Changing a nanobody against a DUF302 domain-containing protein

The target was a DUF302 domain-containing protein from Polyporaceae.

Target sequence: MSKTVVQYTARRVTHETSLPIGEVLARLDKEINKPGGGPPLFRLLREAKDRTELEEGLNALTQGRDFVYFADSAYHRWLNTYFGTTGTPQTYVYVLGNPLIAQTMLQHDLSGALHIPPRILVTEEADAPGTRIVYDDPASTIPVPRSAGESVYAELQGAAETLSEKLEELVQTIIRQDQA

Starting nanobody, numbered sequentially rather than by an antibody scheme: QVQLVESGGGSVQAGGSLRLSCAASGTTSSIEVMGWFRQAPGKEREGVAALFTRLRGTYYADSVKGRFTVSLDNAKNTVYLQMNSLKPEDTALYYCAARRKATPLKMKPSEYDYWGQGTQVTVSA

Predicted complex (target, then binder):
């Protein structure tokens, strides 16, 4: 039996917006088709019989966009229960992705599944109106060598950078202020 | 090592409002919960409201829910208790209290490490 520890530097991206969290979440839910995702997505992944069925089902779920909803957790709810409080700032962690994008990385390194699909933190600001959105940059967390001194396959690095670009574009879309 | 100073008490007619303040000084970064207790003559000290300073969750006793609001001004290390729709039953000496531990909220005086001297609130009929 053995254990290996690899240290690596990740980049944490933080966006702040004056938009209230309900508006941010409504925009996010729309961009990732939350009503159509989740259980139907997992059923498709479990039951699709071939590549054609998988691609067609995934394309239907993404609706021409990059990502589909996987799941979310509302941390403020159980924290209020545990501490006997109300009003803890809303704090959601969303899991969202696209297996058609994921395979471009996973075909090179299955350990990438640790960070695929990516997660986004969406939380209310406590001291001011507004919302904070946080994610760890996929290009800094996915193409990580298995041990010190090993190189990362260049195509894995490139695919992870593409995921980073798409994730940043999603966040920019949901926090964009209207120009009236 | 933490000092708590209350202000804002006074007399008001039923239905009126008061805002209590509790300024904290000293090693305030160690405080996880700030809260308000009250004690009417001949009664035990009871919990009124509390706020987790970092988590920001709040607690209210059933008798004050919807009427009282606890809030925090982090820049001033000051906790407020906004008391609306006051009733004669709210008449009491109000104490600010602080707790270093972030365990699940218990509104027992013995769980609080620091106390203010109290500020009187009197509500006349």
């Amino acid at each position: 039996m053995s254990k290996t520890v690899v240290q690596y530097t990740a980049r944490r991206v933080t966006h702040e917006t004056s938009l209230p969290i309900g508006e941010v979440l409504a925009r996010l839910d729309k961009e990732i088709n939350k009503p159509g995702g989740g259980p139907p997505l997992f059923r498709l992944l479990r039951e699709a019989k071939d590549r054609t069925e998988l691609e067609e089902g995934l394309n239907a779920l993404t609706q021409g966009r990059d990502f589909v909803y996987f799941a979310d957790s509302a941390y403020h709810r159980w924290l209020n229960t545990y501490f006997g409080t109300t009003g803890t700032p809303q704090t959601y962690v969303y899991v969202l992705g696209n297996p058609l994008i994921a395979q471009t990385m996973l075909q090179h390194d299955l350990s990438g599944a640790l960070h695929i699909p990516p997660r986004i933190l969406v939380t209310e600001e406590a001291d001011a109106p507004g919302t904070r959105i946080v994610y760890d940059d996929p290009a800094s967390t996915i193409p990580v060598p298995r041990s010190a001194g090993e190189s990362v396959y260049a195509e894995l690095q490139g695919a992870a950078e593409t995921l980073s670009e798409k994730l940043e574009e999603l966040v920019q879309t949901i926090i964009r202020q209207d120009q009236a | 090592q933490v000092q708590l100073v209350e202000s804002g008490g006074g007399s008001v007619q039923a239905g009126g409002s008061l805002r209590l303040s509790c300024a904290a000084s000293g090693t305030t970064s160690s405080i996880e919960v700030m809260g308000w207790f009250r004690q009417a003559p001949g009664k035990e000290r009871e919990g009124v409201a509390a706020l987790f300073t970092r988590l920001r969750g709040t607690y209210y006793a059933d008798s004050v829910k919807g009427r009282f609001t606890v809030s925090l001004d982090n820049a001033k290390n000051t906790v407020y208790l906004q008391m609306n729709s006051l009733k004669p039953e709210d008449t009491a000496l109000y104490y600010c209290a602080a707790r270093r531990k972030a365990t699940p909220l218990k509104m027992k005086p013995s769980e609080y490490d620091y106390w203010g001297q109290g500020t009187q609130v009197t509500v006349s009929a």

All structures and effects on binding described here were computed, and none was tested by experiment.

Trial 1 made R56N/Y59K/P104A in the starting nanobody, and predicted binding was far weaker. In the parent, meaning the best design so far, R56 of the CDR2 loop lay against target P89 and A126 and formed a salt bridge with target D127. Binder Y59 only grazed target G84, while P104 in CDR3 rested on target Y82 and F83. The variant could not be placed reliably on the target. Asparagine lacks arginine's reach and charge, which may have mattered, but the three effects could not be separated. The parent was kept.

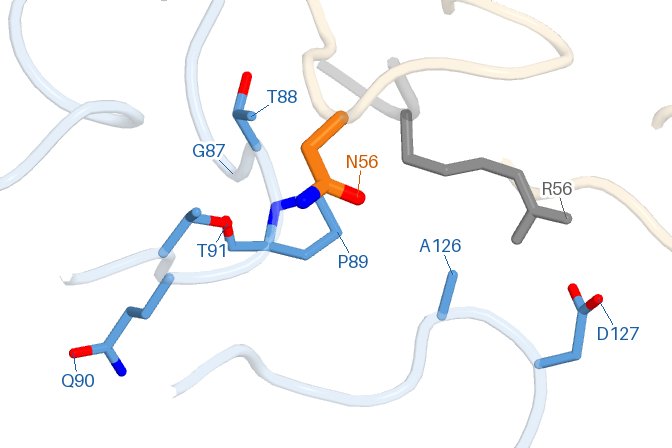
R56N with the variant laid onto the parent's pose, showing the old side chain in gray, the new one in orange, and target residues including P89, A126 and D127 in blue. In every panel, a dashed line is a polar contact in that particular model; a bond that most other predictions lack is treated as absent in the text.

Trial 2, T58R/A102L/L105I, was computed to be favorable. Binder position 58 kept its backbone-to-backbone hydrogen bond with target T86, while its other hydrogen bond moved from the backbone of target T86 to that of G87. In CDR3, L102 packed against target F83, which alanine had scarcely reached. Binder I105 retained leucine's main-chain hydrogen bond with target F83 and added contact with target T85. Fuller nonpolar cover of the phenylalanine ring was a plausible benefit, though no single change could be credited. This variant became the parent.

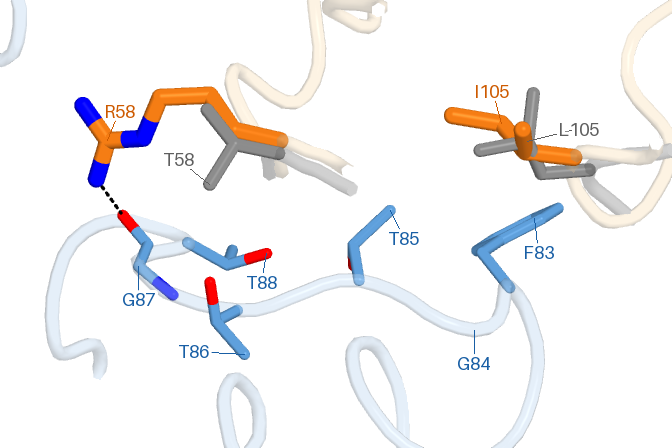
T58R and L105I beside the target stretch from F83 to T88.

Trial 3 introduced F52L/R56G/R58T, and predicted binding weakened. In CDR2, L52 still met target F83 and T85, as phenylalanine had. Binder G56 merely brushed target G87, T88 and P89, giving up arginine's packing and salt bridge, and T58 returned to its original bonds with target T86. The loss at position 56 was the most visible and may have contributed, but it was not isolated. The parent stood.

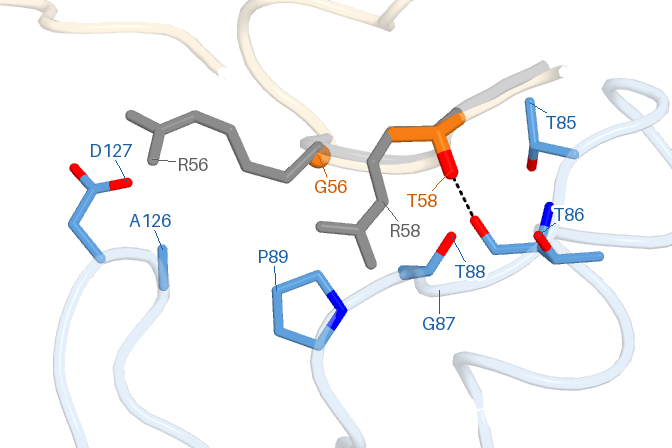
R56G and R58T with target residues including T86, G87, P89, A126 and D127.

In trial 4, T103G was computed to be unfavorable. This CDR3 position made only glancing contact with target F83 before and after, but elsewhere binder R58 lost its hydrogen bond to the backbone of target G87. Glycine allows a backbone more freedom, so it may have loosened the loop that presented its neighbors to the target. Threonine was retained.

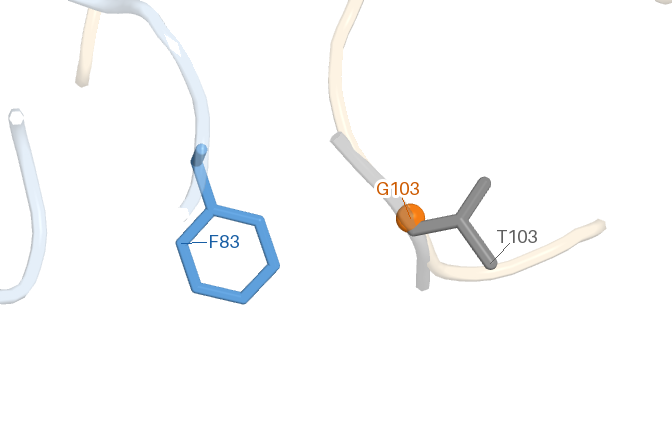
T103G beside target F83.

Trial 5, L55Y, gave much weaker predicted binding. The CDR2 leucine had packed against target F83. Tyrosine did so too, and also reached target T88 and hydrogen-bonded to target T85. These added contacts did not explain the result. The larger, more polar side chain may have been harder to accommodate, a cost that simply naming its partners would miss. The parent kept leucine.

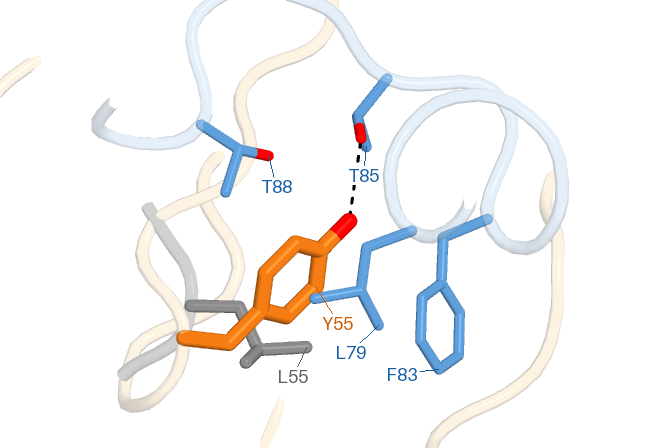
L55Y among target L79, F83, T85 and T88.

With R56K in trial 6, predicted binding was weaker. Lysine preserved both the packing against target P89 and A126 and the salt bridge with target D127, although binder R58 lost its bond to the target G87 backbone. Positive charge alone therefore seemed insufficient to replace arginine, whose flat guanidinium group offers a broader surface and more ways to donate hydrogen bonds. The change was dropped.

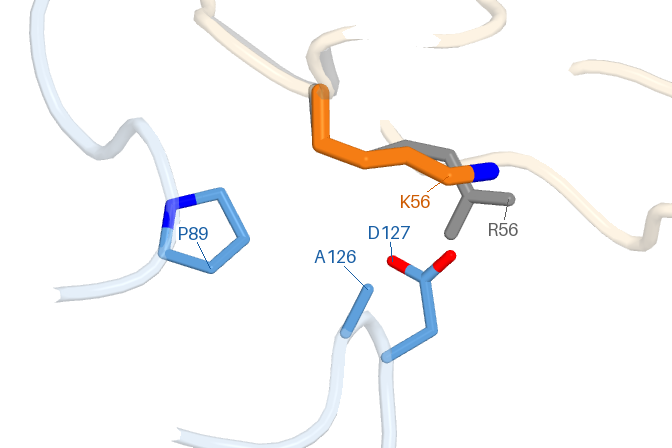
R56K with target P89, A126 and D127.

Trial 7 made G57Y, which was computed to be strongly unfavorable. The CDR2 glycine had lightly touched target N80, T85, T86 and T88, and with tyrosine no dependable pose emerged. A glycine with only faint contacts can still matter, because it permits close approach and backbone angles that other residues resist. Either could have applied here, and the parent was unchanged.

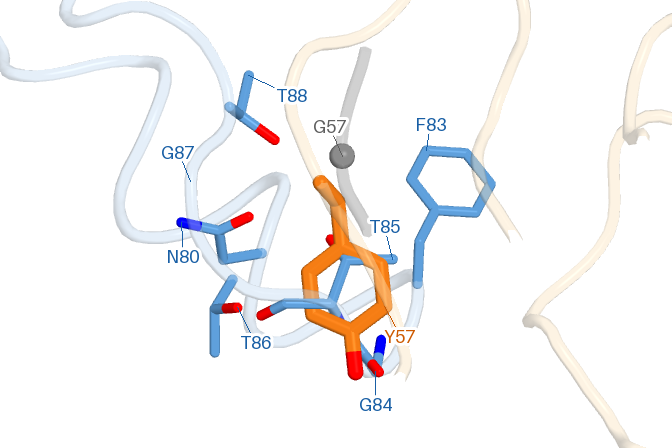
G57Y with the variant laid onto the parent's pose, near target N80 and F83 through T88.

Trial 8 tried R58D, and predicted binding became far weaker. Arginine had hydrogen-bonded to the backbone of target T86 and G87, whereas the aspartate variant had no trustworthy placement. Aspartate could in principle keep a main-chain bond, so its short, negative side chain was the likelier problem, perhaps sitting poorly near the target loop's carbonyl oxygens. Arginine stayed.

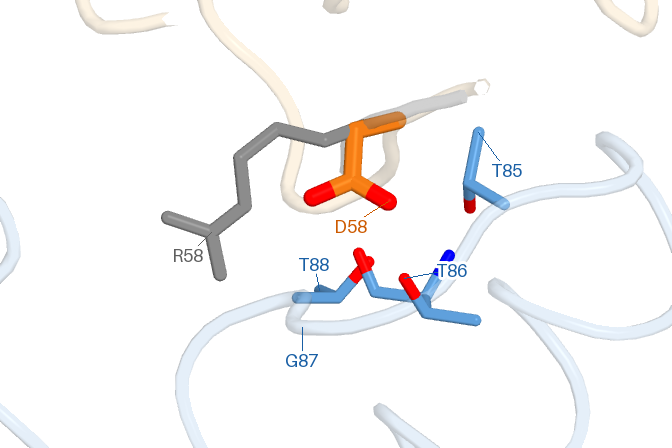
R58D with the variant laid onto the parent's pose, beside target T85, T86, G87 and T88.

Trial 9, G57H, was computed to be highly unfavorable. Glycine's light contacts with target N80, T85, T86 and T88 gave way to a complex too uncertain to interpret. Histidine and tyrosine differ chemically, so their shared outcome suggested a limit on space or backbone shape at binder position 57. Glycine was again retained.

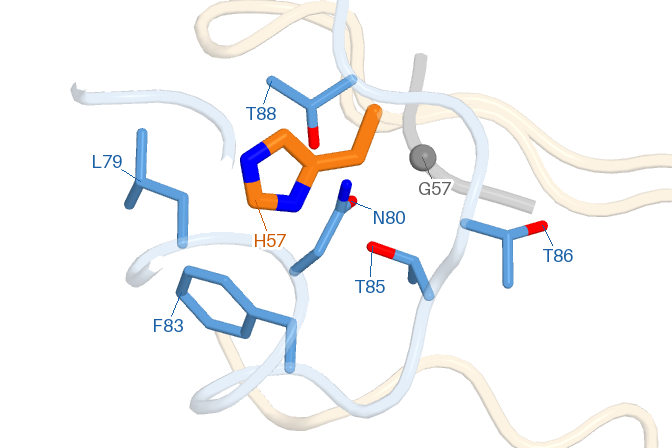
G57H among target residues including N80, T85, T86 and T88.

In trial 10, P104Y made predicted binding stronger. In the parent, this CDR3 proline had packed only against target F83. Tyrosine spread across target Y82, F83 and G84, where a helix gave way to a loop, and neighboring binder I105 gained contact with target G84. A broad aromatic ring probably suited this patch of aromatic side chains and exposed backbone. The change joined T58R/A102L/L105I in the new parent.

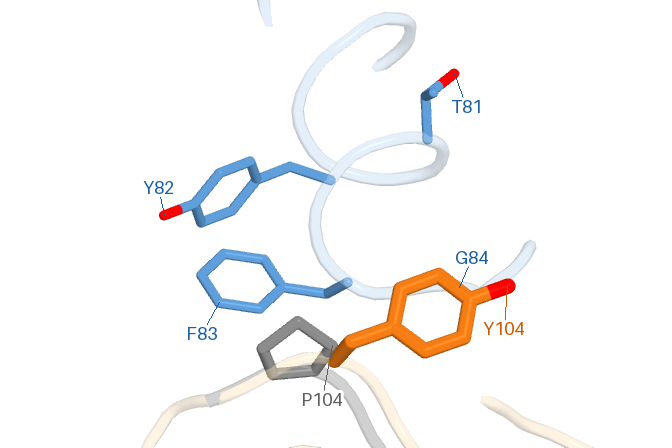
P104Y with target T81, Y82, F83 and G84.

Trial 11 combined G57A/L102A/Y104P and was computed to be very unfavorable. Binder G57 had skimmed target T85, T86 and T88, L102 had leaned on target F83, and Y104 had covered target Y82 through G84. No reliable arrangement was found for the variant. Two changes undid packing gained earlier, and the third added a methyl group where larger groups had fared badly, so any of them could have contributed. None was carried forward.

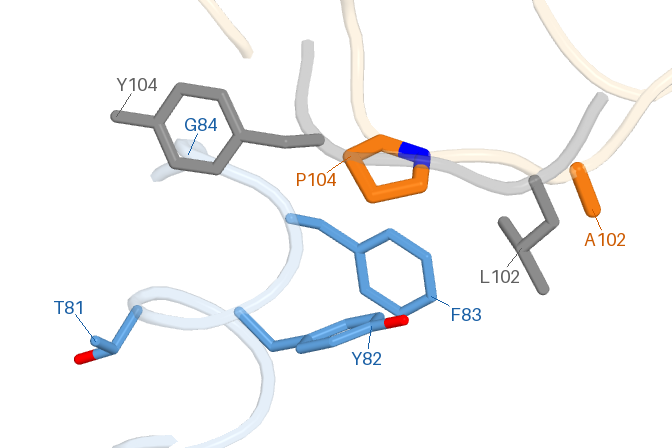
Y104P and L102A near target T81 through G84.

Trial 12, Y104S, led to weaker predicted binding. Serine kept contact with target F83 but lost tyrosine's packing against target Y82 and G84. Binder I105 picked up contact with target T85, apparently too little to compensate. Since both side chains carry a hydroxyl, the comparison pointed to the surface and reach of tyrosine's ring. The parent kept Y104.

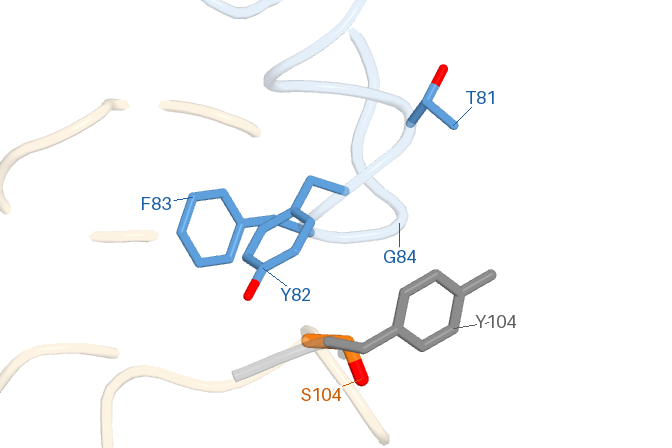
Y104S beside target T81, Y82, F83 and G84.

Trial 13 made F52L/L55Y/R58N, an unfavorable combination by computation. The nanobody adopted a different pose. Binder position 52 left target F83 and T85 for target N59. Binder position 55 left target F83, and its tyrosine hydrogen-bonded to target R51 and lay against target T52, E55 and E56. Binder N58 had no consistent partner, having lost the main-chain bond with target T86. The new contacts thus replaced the original ones instead of adding to them, and the parent was retained.

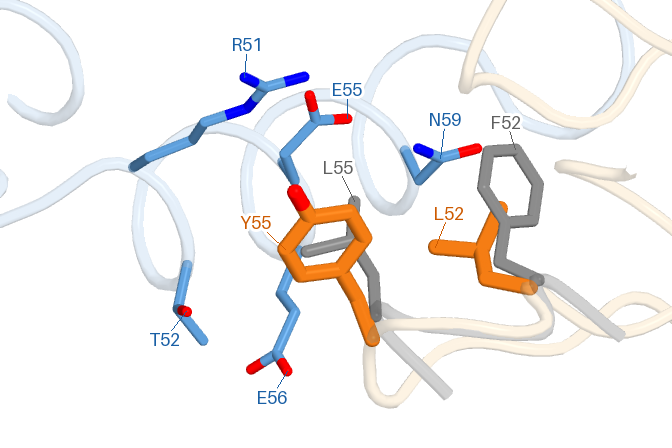
L55Y and F52L with the parent laid onto the new pose, near target R51, T52, E55, E56 and N59.

After L102G/Y104D/I105F in trial 14, predicted binding was much weaker. All three parent residues had engaged target F83, with Y104 also reaching target Y82 and both Y104 and I105 meeting target G84. The variant could not be positioned with confidence. Removing a nonpolar side chain, putting a charge beside aromatic rings and enlarging a backbone-bonded residue were all possible causes. The changes were discarded.

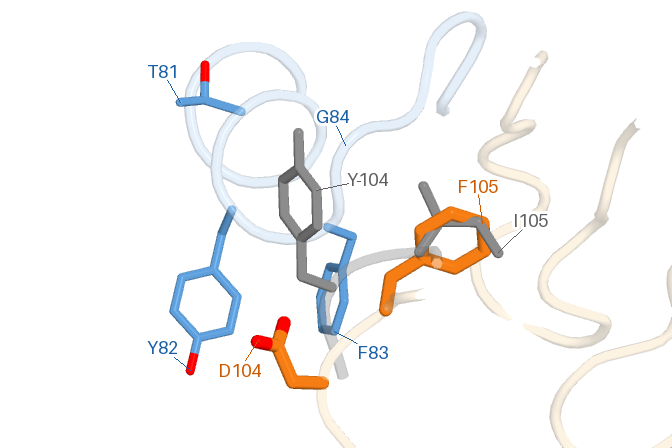
Y104D and I105F with target T81 through G84.

Trial 15, F52S/R56N/L102V, was computed to be strongly unfavorable. In the parent, F52 had packed against target F83 and T85, L102 against target F83, and R56 against target P89 and A126 while pairing with target D127. The variant's pose was too uncertain to assign contacts. Every replacement was smaller, so packing and charge pairing may have been lost together. The parent remained in place.

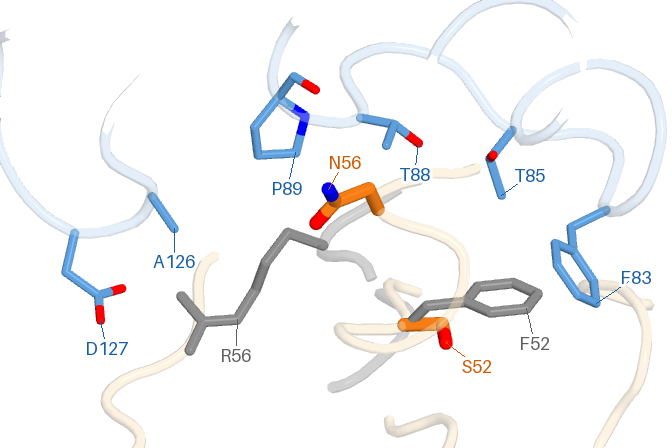
R56N and F52S with the variant laid onto the parent's pose, near target residues including F83, T85, P89 and D127.

Trial 16 made L55N, and far weaker binding was predicted. Leucine had rested against target F83, while asparagine left no credible pose. The two are similar in size, but an amide is costly to bury without hydrogen-bond partners. Together with L55Y, this suggested that binder position 55 favored a nonpolar side chain of moderate size. Leucine was kept.

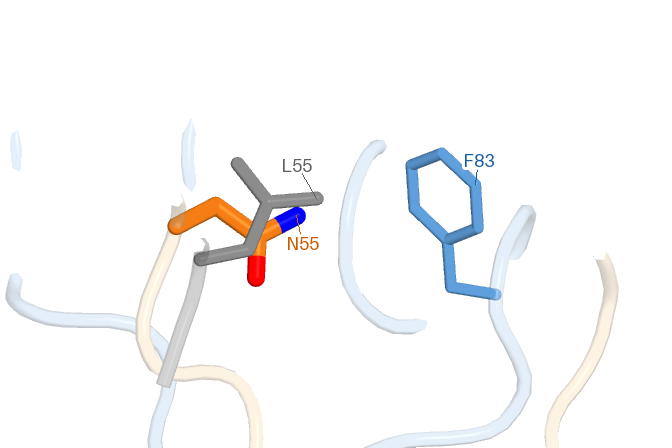
L55N beside target F83.

In trial 17, Y104I was computed to be highly unfavorable. Isoleucine packed only against target F83, abandoning target Y82 and G84, and binder I105 also lost its contact with target G84. Nonpolar character alone seemed not to replace the ring. Isoleucine's branching close to the backbone may have made it a poorer fit than serine or proline, though the contacts did not establish this. Tyrosine stayed.

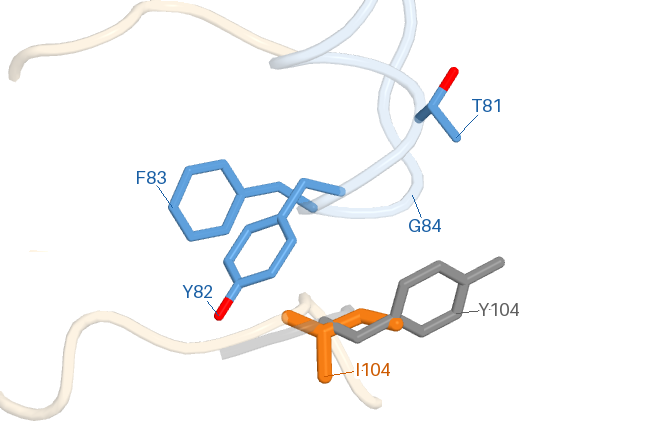
Y104I with target T81, Y82, F83 and G84.

Trial 18, M107A, gave stronger predicted binding. Neither methionine nor alanine at this CDR3 position touched the target consistently, but binder I105 gained packing against target T85. The effect was presumably indirect, with the smaller side chain letting the loop settle differently. The change was carried forward.

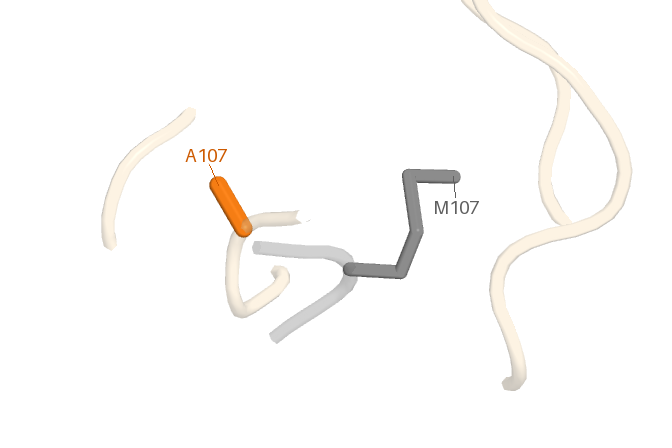
M107A, with no target residue close enough to be drawn.

The best design overall carried T58R/A102L/P104Y/L105I/M107A. Its predicted binding was far stronger than that of the starting nanobody, and its interface was modeled with moderate confidence.

Final sequence: QVQLVESGGGSVQAGGSLRLSCAASGTTSSIEVMGWFRQAPGKEREGVAALFTRLRGRYYADSVKGRFTVSLDNAKNTVYLQMNSLKPEDTALYYCAARRKLTYIKAKPSEYDYWGQGTQVTVSA

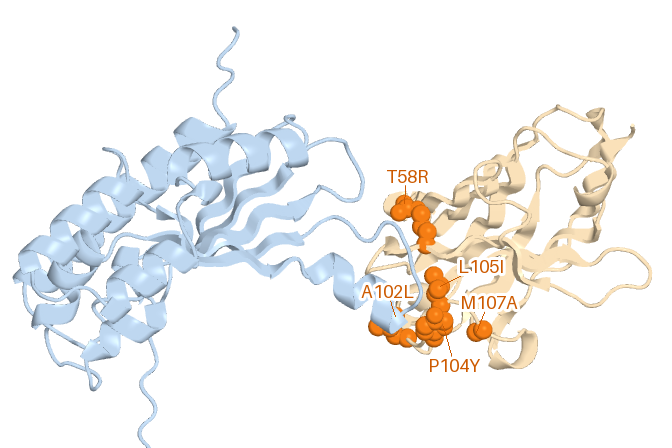
The whole final complex, with the target in pale blue, the binder in pale orange and side chains that differ from the start as orange spheres.

The predictions favored a binder that surrounded target F83 with nonpolar and aromatic side chains from two loops: F52 and L55 from CDR2, and L102, Y104 and I105 from CDR3. Single changes supported leucine at binder position 55 and tyrosine at 104, where the ring also covered target Y82 and G84. The evidence for binder F52, L102 and I105 came only from contacts and combined changes. Main-chain hydrogen bonds joined binder I105 to target F83 and binder R58 to target T86, while arginine was preferred over lysine at binder position 56, facing target P89, A126 and D127.

Away from the main contacts, the predictions favored glycine at binder position 57, threonine over glycine at 103, and alanine over methionine at 107. They argued against asparagine or tyrosine at 55, bulky rings at 57, a negative charge at 58, and small or branched replacements for the ring at 104.